Student: How can a nanobody grip a surface where hydrophobic side chains lie among charges of both signs and exposed backbone groups? That is the problem at this site on a YigZ family protein.

The target sequence is: MQTSYKTVYAGGTSEIIEKKSRFIATVIPIKSEEEALSFIEQMKKKNWDASHNCSAYVLGLNQELQRCSDDGEPSKTAGRPMLDILLGEGIHNTAVVVTRYFGGTLLGTGGLVRAYQSAAKEGLANSIIIEKHFGKQYEITTDYNGIGKLQYIAGTMNLTILSTDYTDIVKATLLIPPDAFGSFQKKITEATNGRAVMEELADVYYAFLDQEILIENA

The starting nanobody is: QVQLVESGGGLVQAGGSLTLSCVASGRIFRRPVMGWFRQAPGKEREFVAAIWRVIDETNYADSVKGRFTISRDDAKNTVYLQMNSLKPEETAVYYCAAGSEFRFDTTAEAYDYWGQGTQVTVSS

Computed backbone of the complex, before any changes:
């Protein structure tokens, strides 16, 4: 379960209009429930003149903390539908507020559910979503003959070489998913006749965005 | 590879004005919050101002409210700090930063990316 998860890198906004009501979604990444609650409070203050500021948020590697609020809409017509969008999209560590300005025409329960879900879904579509993967950083120490073999093995296994330091010896830092470690270790050991030395550095989550790698400690 | 670059620092008389600029890469500029911090010699880095991208909100240290204004220009990936009525005690290196911690936008540890800083010197 903790091998990968999706989260928001950069939040977005959306607006839909349904029977003259405006539904405005605002999406942000969050790291804690305190952050989500502060965001919701600020949205209510900013949009004091709105009919409702409905919310949903999800936290944890297994989406284990889940909260939502209808903020005066009929029960389960706003917050729960929005939460269901986050859960169904597999999104973690994210908060959504959908602010409604009543337009004078009632939507009924089904209309509200669809409008809040559409707003939340569009807000996510306008966000930058990344997938974070669990992996281990390793430092491999080898000689100049070994680095070419390391590069070949990493390439064929689709492993990322984060850096290579060329001195009198070569030190390369790799990201290795746990399920690839045994195969990689066997291949580099055989290719270098046991001379490559592997040292575990850190457990990390990493993601690719705009062909760059983002890394954080796990 | 330079991710955040401050400019606009310099020497100014007390009561004067300066505008600081911070140019960020597009990826960094899209972080949820951009902020300004400052550090005087021998002191801890302290919060000055922050601006949130999606919420379109600003936050200021009490000591600068009414005199400093943070703003952003999305077309230029640039954040500005307009500093008016400057005081000698505001002499410091000013740093631009980017982060994601909504509740902790005043806490330096909550920011992931930092510039190298620009010196502001306010003479009496």

Tutor: It must cover the nonpolar patches while giving the polar groups partners. All structures and binding effects here are computed predictions, with no assay behind them. Numbering is sequential along each chain, not an antibody scheme.

Student: What happens with P32I/E101R/F104H?

Tutor: A large predicted gain, so it becomes the best design so far, the base for further mutations. In CDR3, Glu101 pairs with target Lys31 but sits near the like-charged Glu35; Arg101 reverses this, forming a salt bridge to Glu35. His104 also meets that glutamate, whereas Phe104 has no steady partner. In CDR1, position 32 shifts from target Pro29 to Ile28. No single mutation can take the credit.

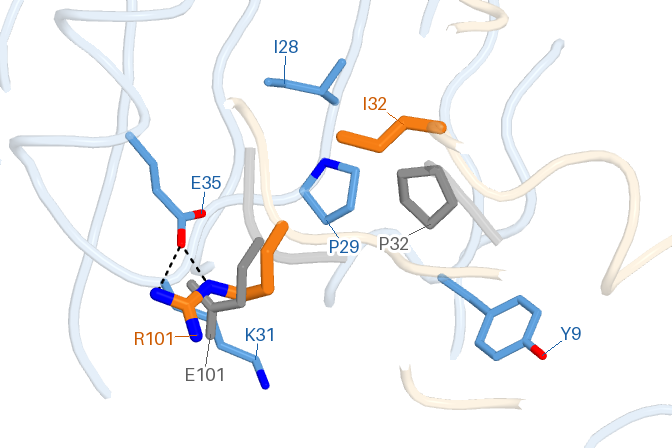
E101R and P32I are shown near target Tyr9, Ile28, Pro29, Lys31 and Glu35, with old side chains gray, new ones orange and target residues blue. Each close-up shows one of several predicted models, with close polar atoms joined by dashes; only those that persist from model to model count as bonds in the text.

Student: And S100N/D105E, in CDR3?

Tutor: It is predicted to be beneficial, and both mutations are kept. Ser100 only grazes target Pro29, while Asn100 rests against it and hydrogen-bonds to the target's Tyr9 backbone. Position 105 makes no lasting contact either way, so the amide is the likelier contributor, though it isn't isolated.

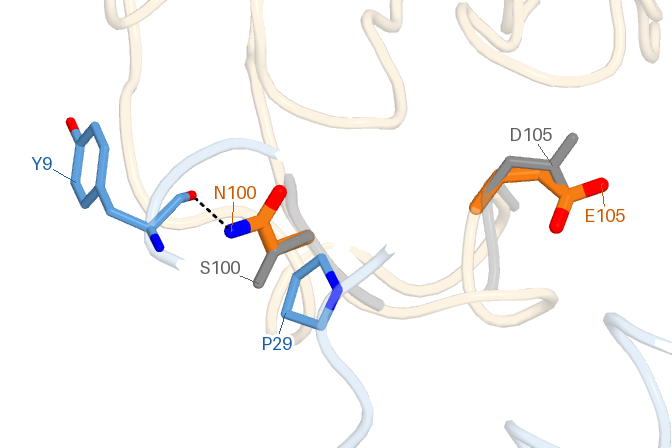
S100N and D105E appear with target Tyr9 and Pro29.

Student: What about R31F/H104Q?

Tutor: The calculation strongly disfavors it. In CDR1, Phe31 still lies against target Tyr9, but its ring cannot donate Arg31's hydrogen bond to that residue's backbone. Gln104 also loses the histidine's contact with target Glu35. Either change could matter.

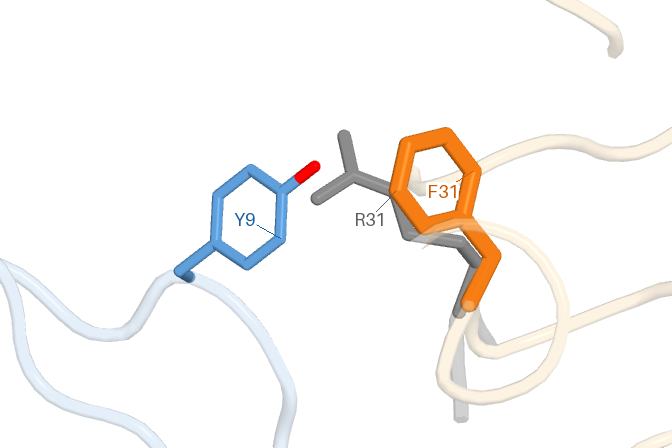
R31F is shown beside target Tyr9.

Student: How does R53T/F102R fare?

Tutor: It badly underperforms in silico. Arg53 in CDR2 normally hydrogen-bonds to the target's Gly11 backbone, and Phe102 in CDR3 nestles among target Ile28, Glu35, Ser38, Phe39 and Gln42. Putting a charge in that partly hydrophobic site may be costly, but the variant cannot be placed reliably, so its contacts are unknown.

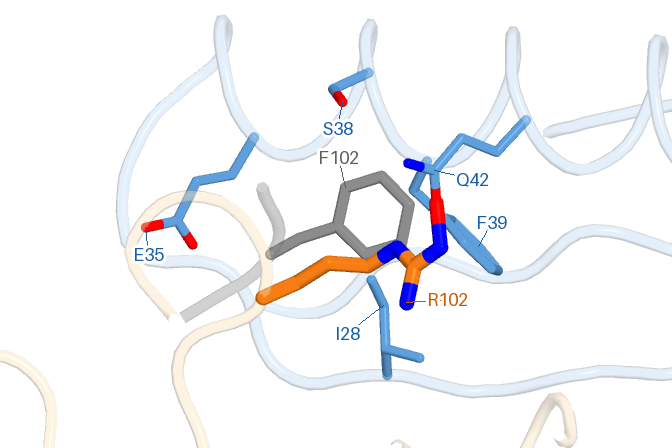
F102R is shown with target Ile28, Glu35, Ser38, Phe39 and Gln42.

Student: What do the glycines in D56G/H104G do?

Tutor: Their predicted effect is strongly negative. Asp56 in CDR2 gives up a salt bridge to target Lys46, and His104 its contact with target Glu35. Neither glycine finds a steady partner, and both may loosen their loops.

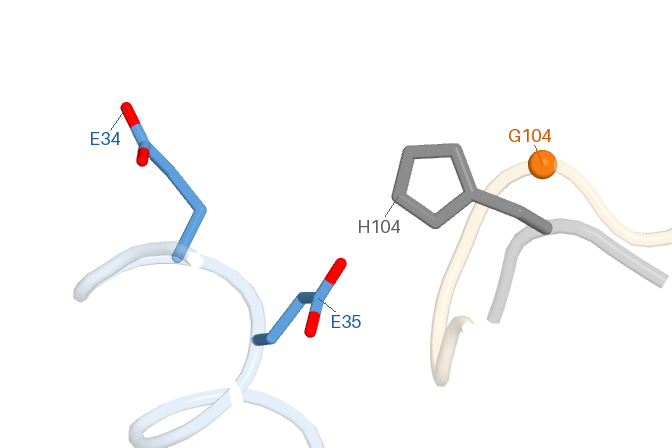
H104G appears with target Glu34 and Glu35.

Student: And R31F/R101S?

Tutor: A large predicted loss. It removes the arginines that bond to the target's Tyr9 backbone and Glu35 carboxylate. No trustworthy arrangement of the complex emerges, so blaming those bonds is only an inference.

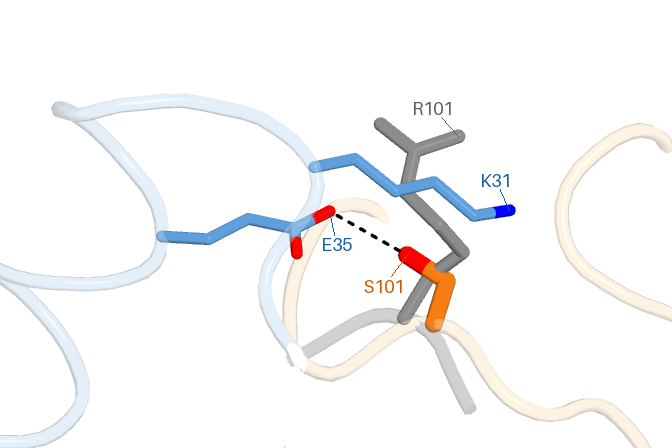
R101S is drawn with target Lys31 and Glu35.

Student: What comes of R30W/R101Q/Y113G?

Tutor: It is predicted to be highly deleterious. Arg30 in CDR1 hydrogen-bonds to the target backbone at Gly11 and Asn126 and leans on Ile128, whereas Trp30 merely brushes target Ala10. Gln101 still touches target Lys31 but has no salt bridge, and Gly113 in CDR3 lacks the tyrosine's hydrogen bond to target Tyr9. Their separate costs are unclear.

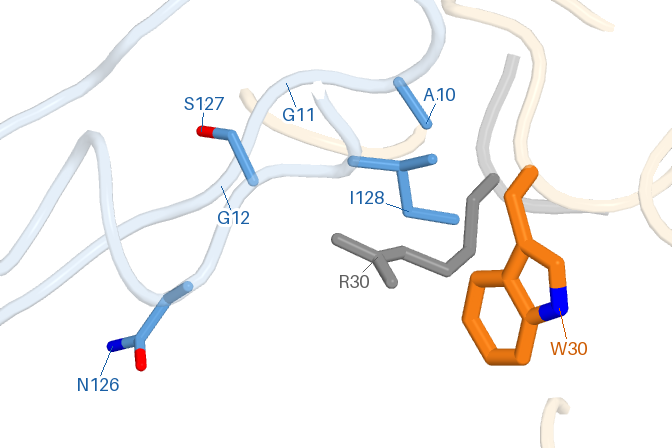
R30W is shown with target Ala10, Gly11, Gly12, Asn126, Ser127 and Ile128.

Student: How about R27S, in CDR1?

Tutor: It underperforms the best design so far in silico. Ser27 retains contact with target Tyr9 and Leu209, but the salt bridge to target Glu212 becomes a hydrogen bond. The binder's Arg30 and Arg31 also lose their bonds to the target backbone, suggesting that Arg27 helps position the loop.

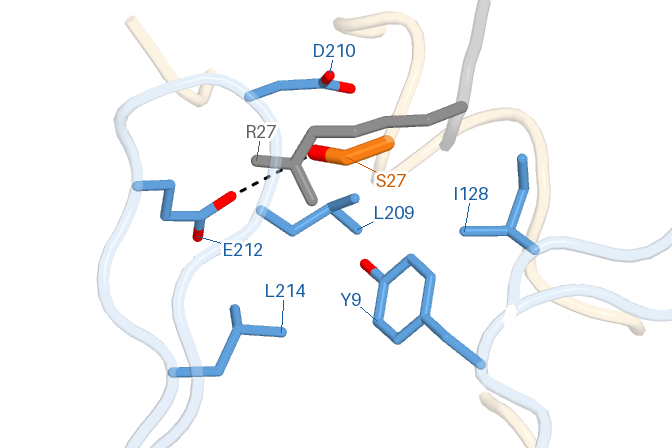
R27S appears with target Tyr9, Ile128, Leu209, Asp210, Glu212 and Leu214.

Student: What about R31Y/D56E/F102L?

Tutor: This variant is heavily disfavored by the calculation. It alters the partners of the target's Tyr9 backbone, Lys46 and the patch around Phe39 all at once. Without a dependable model of the complex, contacts cannot tell us which matters most.

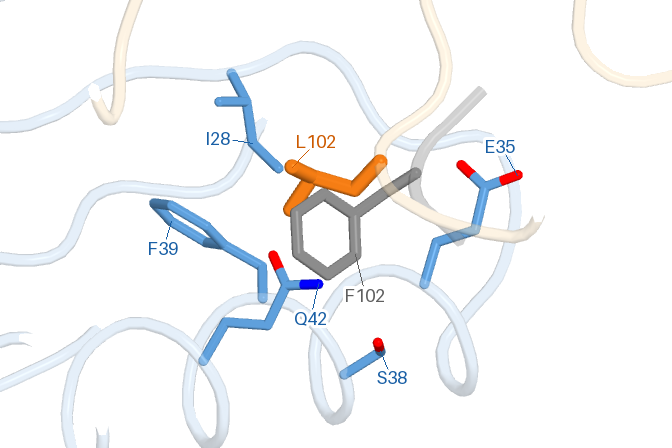
F102L is drawn with target Ile28, Glu35, Ser38, Phe39 and Gln42.

Student: And F102W?

Tutor: It is predicted to be roughly neutral, so Phe102 stays. Tryptophan covers the same target residues and adds a hydrogen bond to Ser38, while the binder's Glu57 and Arg103 lose theirs to target Gln42. The site seems to accept either aromatic ring.

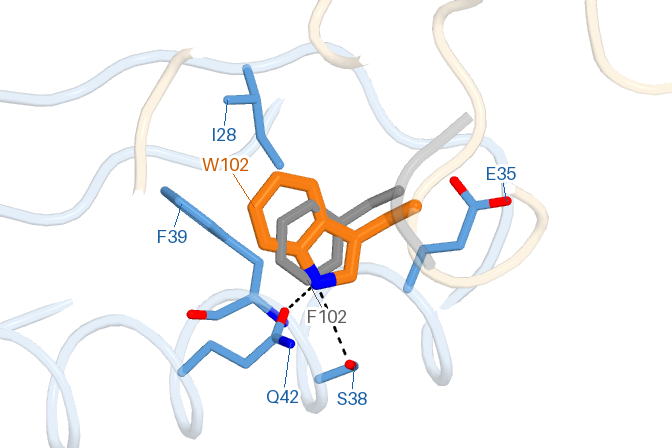
F102W is shown among target Ile28, Glu35, Ser38, Phe39 and Gln42.

Student: What does R101V do?

Tutor: The predicted loss is large. Arg101 lies along target Lys31 and Glu35 and pairs with the latter, while valine holds on to neither. As a lone mutation, it suggests that arginine's reach and charge matter here.

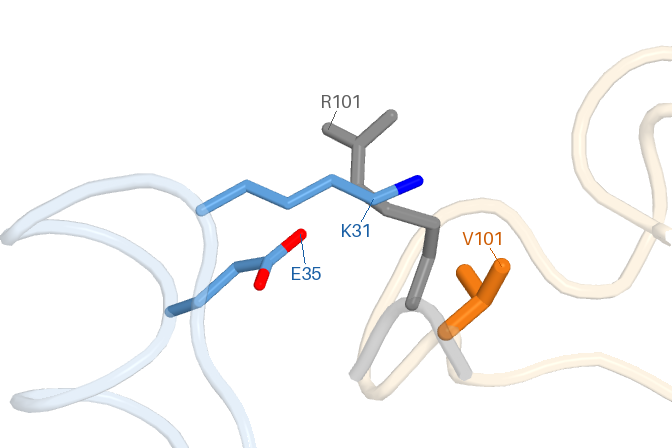
R101V appears with target Lys31 and Glu35.

Student: How does R30Y compare?

Tutor: Its predicted effect is negative. Tyrosine preserves the contact with target Ile128 but not the hydrogen bonds to the target backbone at Gly11 and Asn126. Nonpolar contact alone apparently cannot replace a guanidinium group with several donors.

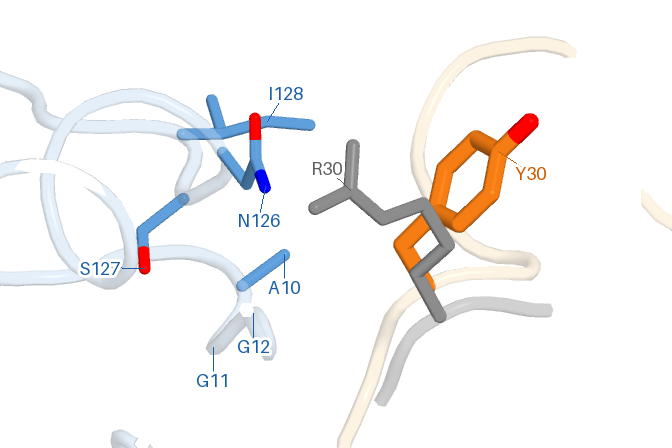
R30Y is drawn with target Ala10, Gly11, Gly12, Asn126, Ser127 and Ile128.

Student: And R103L, in CDR3?

Tutor: It outperforms the best design so far in silico and is carried forward. Arg103 hydrogen-bonds to target Gln42; Leu103 instead settles against Glu34, Glu35 and Ser38 on the target's helix. Even glutamates have nonpolar methylene groups, which may suit leucine. The binder's His104 leaves target Glu35, so that contact looks dispensable here.

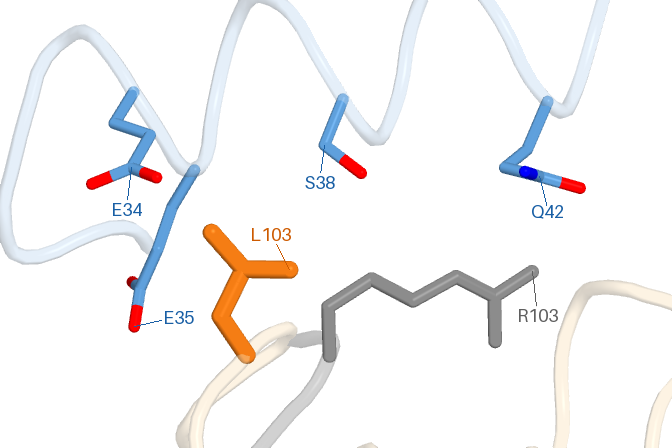
R103L is shown with target Glu34, Glu35, Ser38 and Gln42.

Student: What about V54A, in CDR2?

Tutor: It is predicted to be strongly deleterious. Val54 fits against target Thr26, Ile28 and Phe39, and its backbone hydrogen-bonds to target Lys46. Alanine has no stable contact, and the nanobody sits differently. Valine's two extra carbons probably help seat the interface.

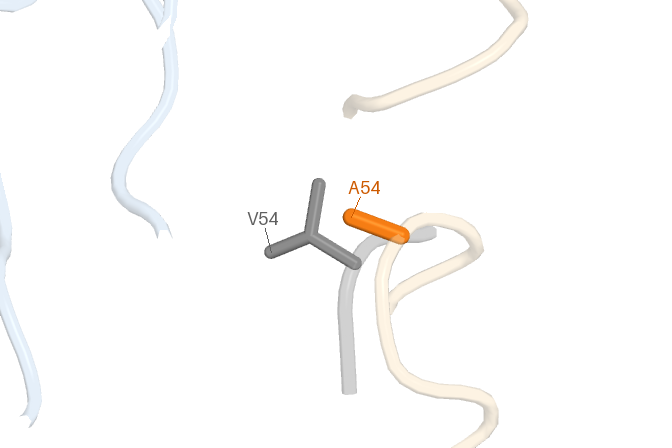
V54A is shown with the old binder overlaid on the new pose and no target residue near enough to draw.

Student: And R101A?

Tutor: The calculation disfavors it. Alanine loses both the contact with target Lys31 and the salt bridge to target Glu35, again suggesting a need for a long, positive side chain. The drop is smaller than with valine, though the parent designs differ.

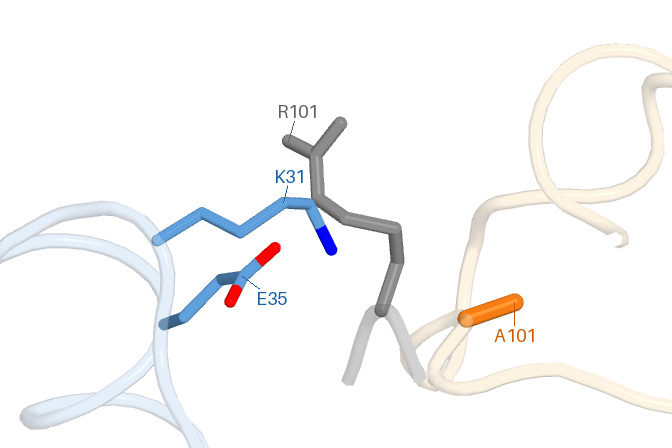
R101A appears with target Lys31 and Glu35.

Student: Which design is best overall?

Tutor: The one carrying P32I/S100N/E101R/R103L/F104H/D105E. It far outperforms the start in silico, and its interface is predicted with confidence.

Its sequence is: QVQLVESGGGLVQAGGSLTLSCVASGRIFRRIVMGWFRQAPGKEREFVAAIWRVIDETNYADSVKGRFTISRDDAKNTVYLQMNSLKPEETAVYYCAAGNRFLHETTAEAYDYWGQGTQVTVSS

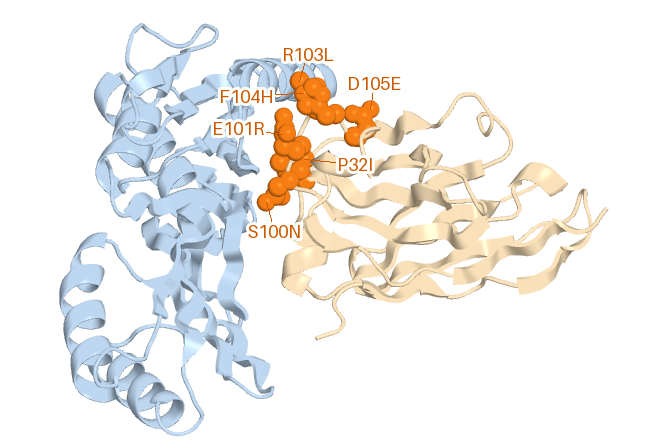
The whole final complex is shown with the target pale blue, the binder pale orange and the side chains that differ from the start as orange spheres.

Student: So what does this target want from a binder?

Tutor: The predictions favor a hydrophobic center, with Val54 and an aromatic residue at 102 against target Ile28 and Phe39. Beside it, they favor Arg101 reaching target Glu35, and leucine over arginine at 103 along the helix.

Around that center, they favor hydrogen-bond donors: Arg27 pairing with target Glu212, and Arg30 bridging the target backbone at Gly11 and Asn126. The binder's Arg31, Asn100 and Tyr113 engage target Tyr9, Arg53 bonds to target Gly11, and Ile32 adds nonpolar contact, although the evidence for these comes only from combined mutations.

The predictions argue against shrinking Val54, putting serine at 27 or a short nonpolar residue at 101, and trading backbone-bonding arginines for aromatic rings at 30 and probably 31.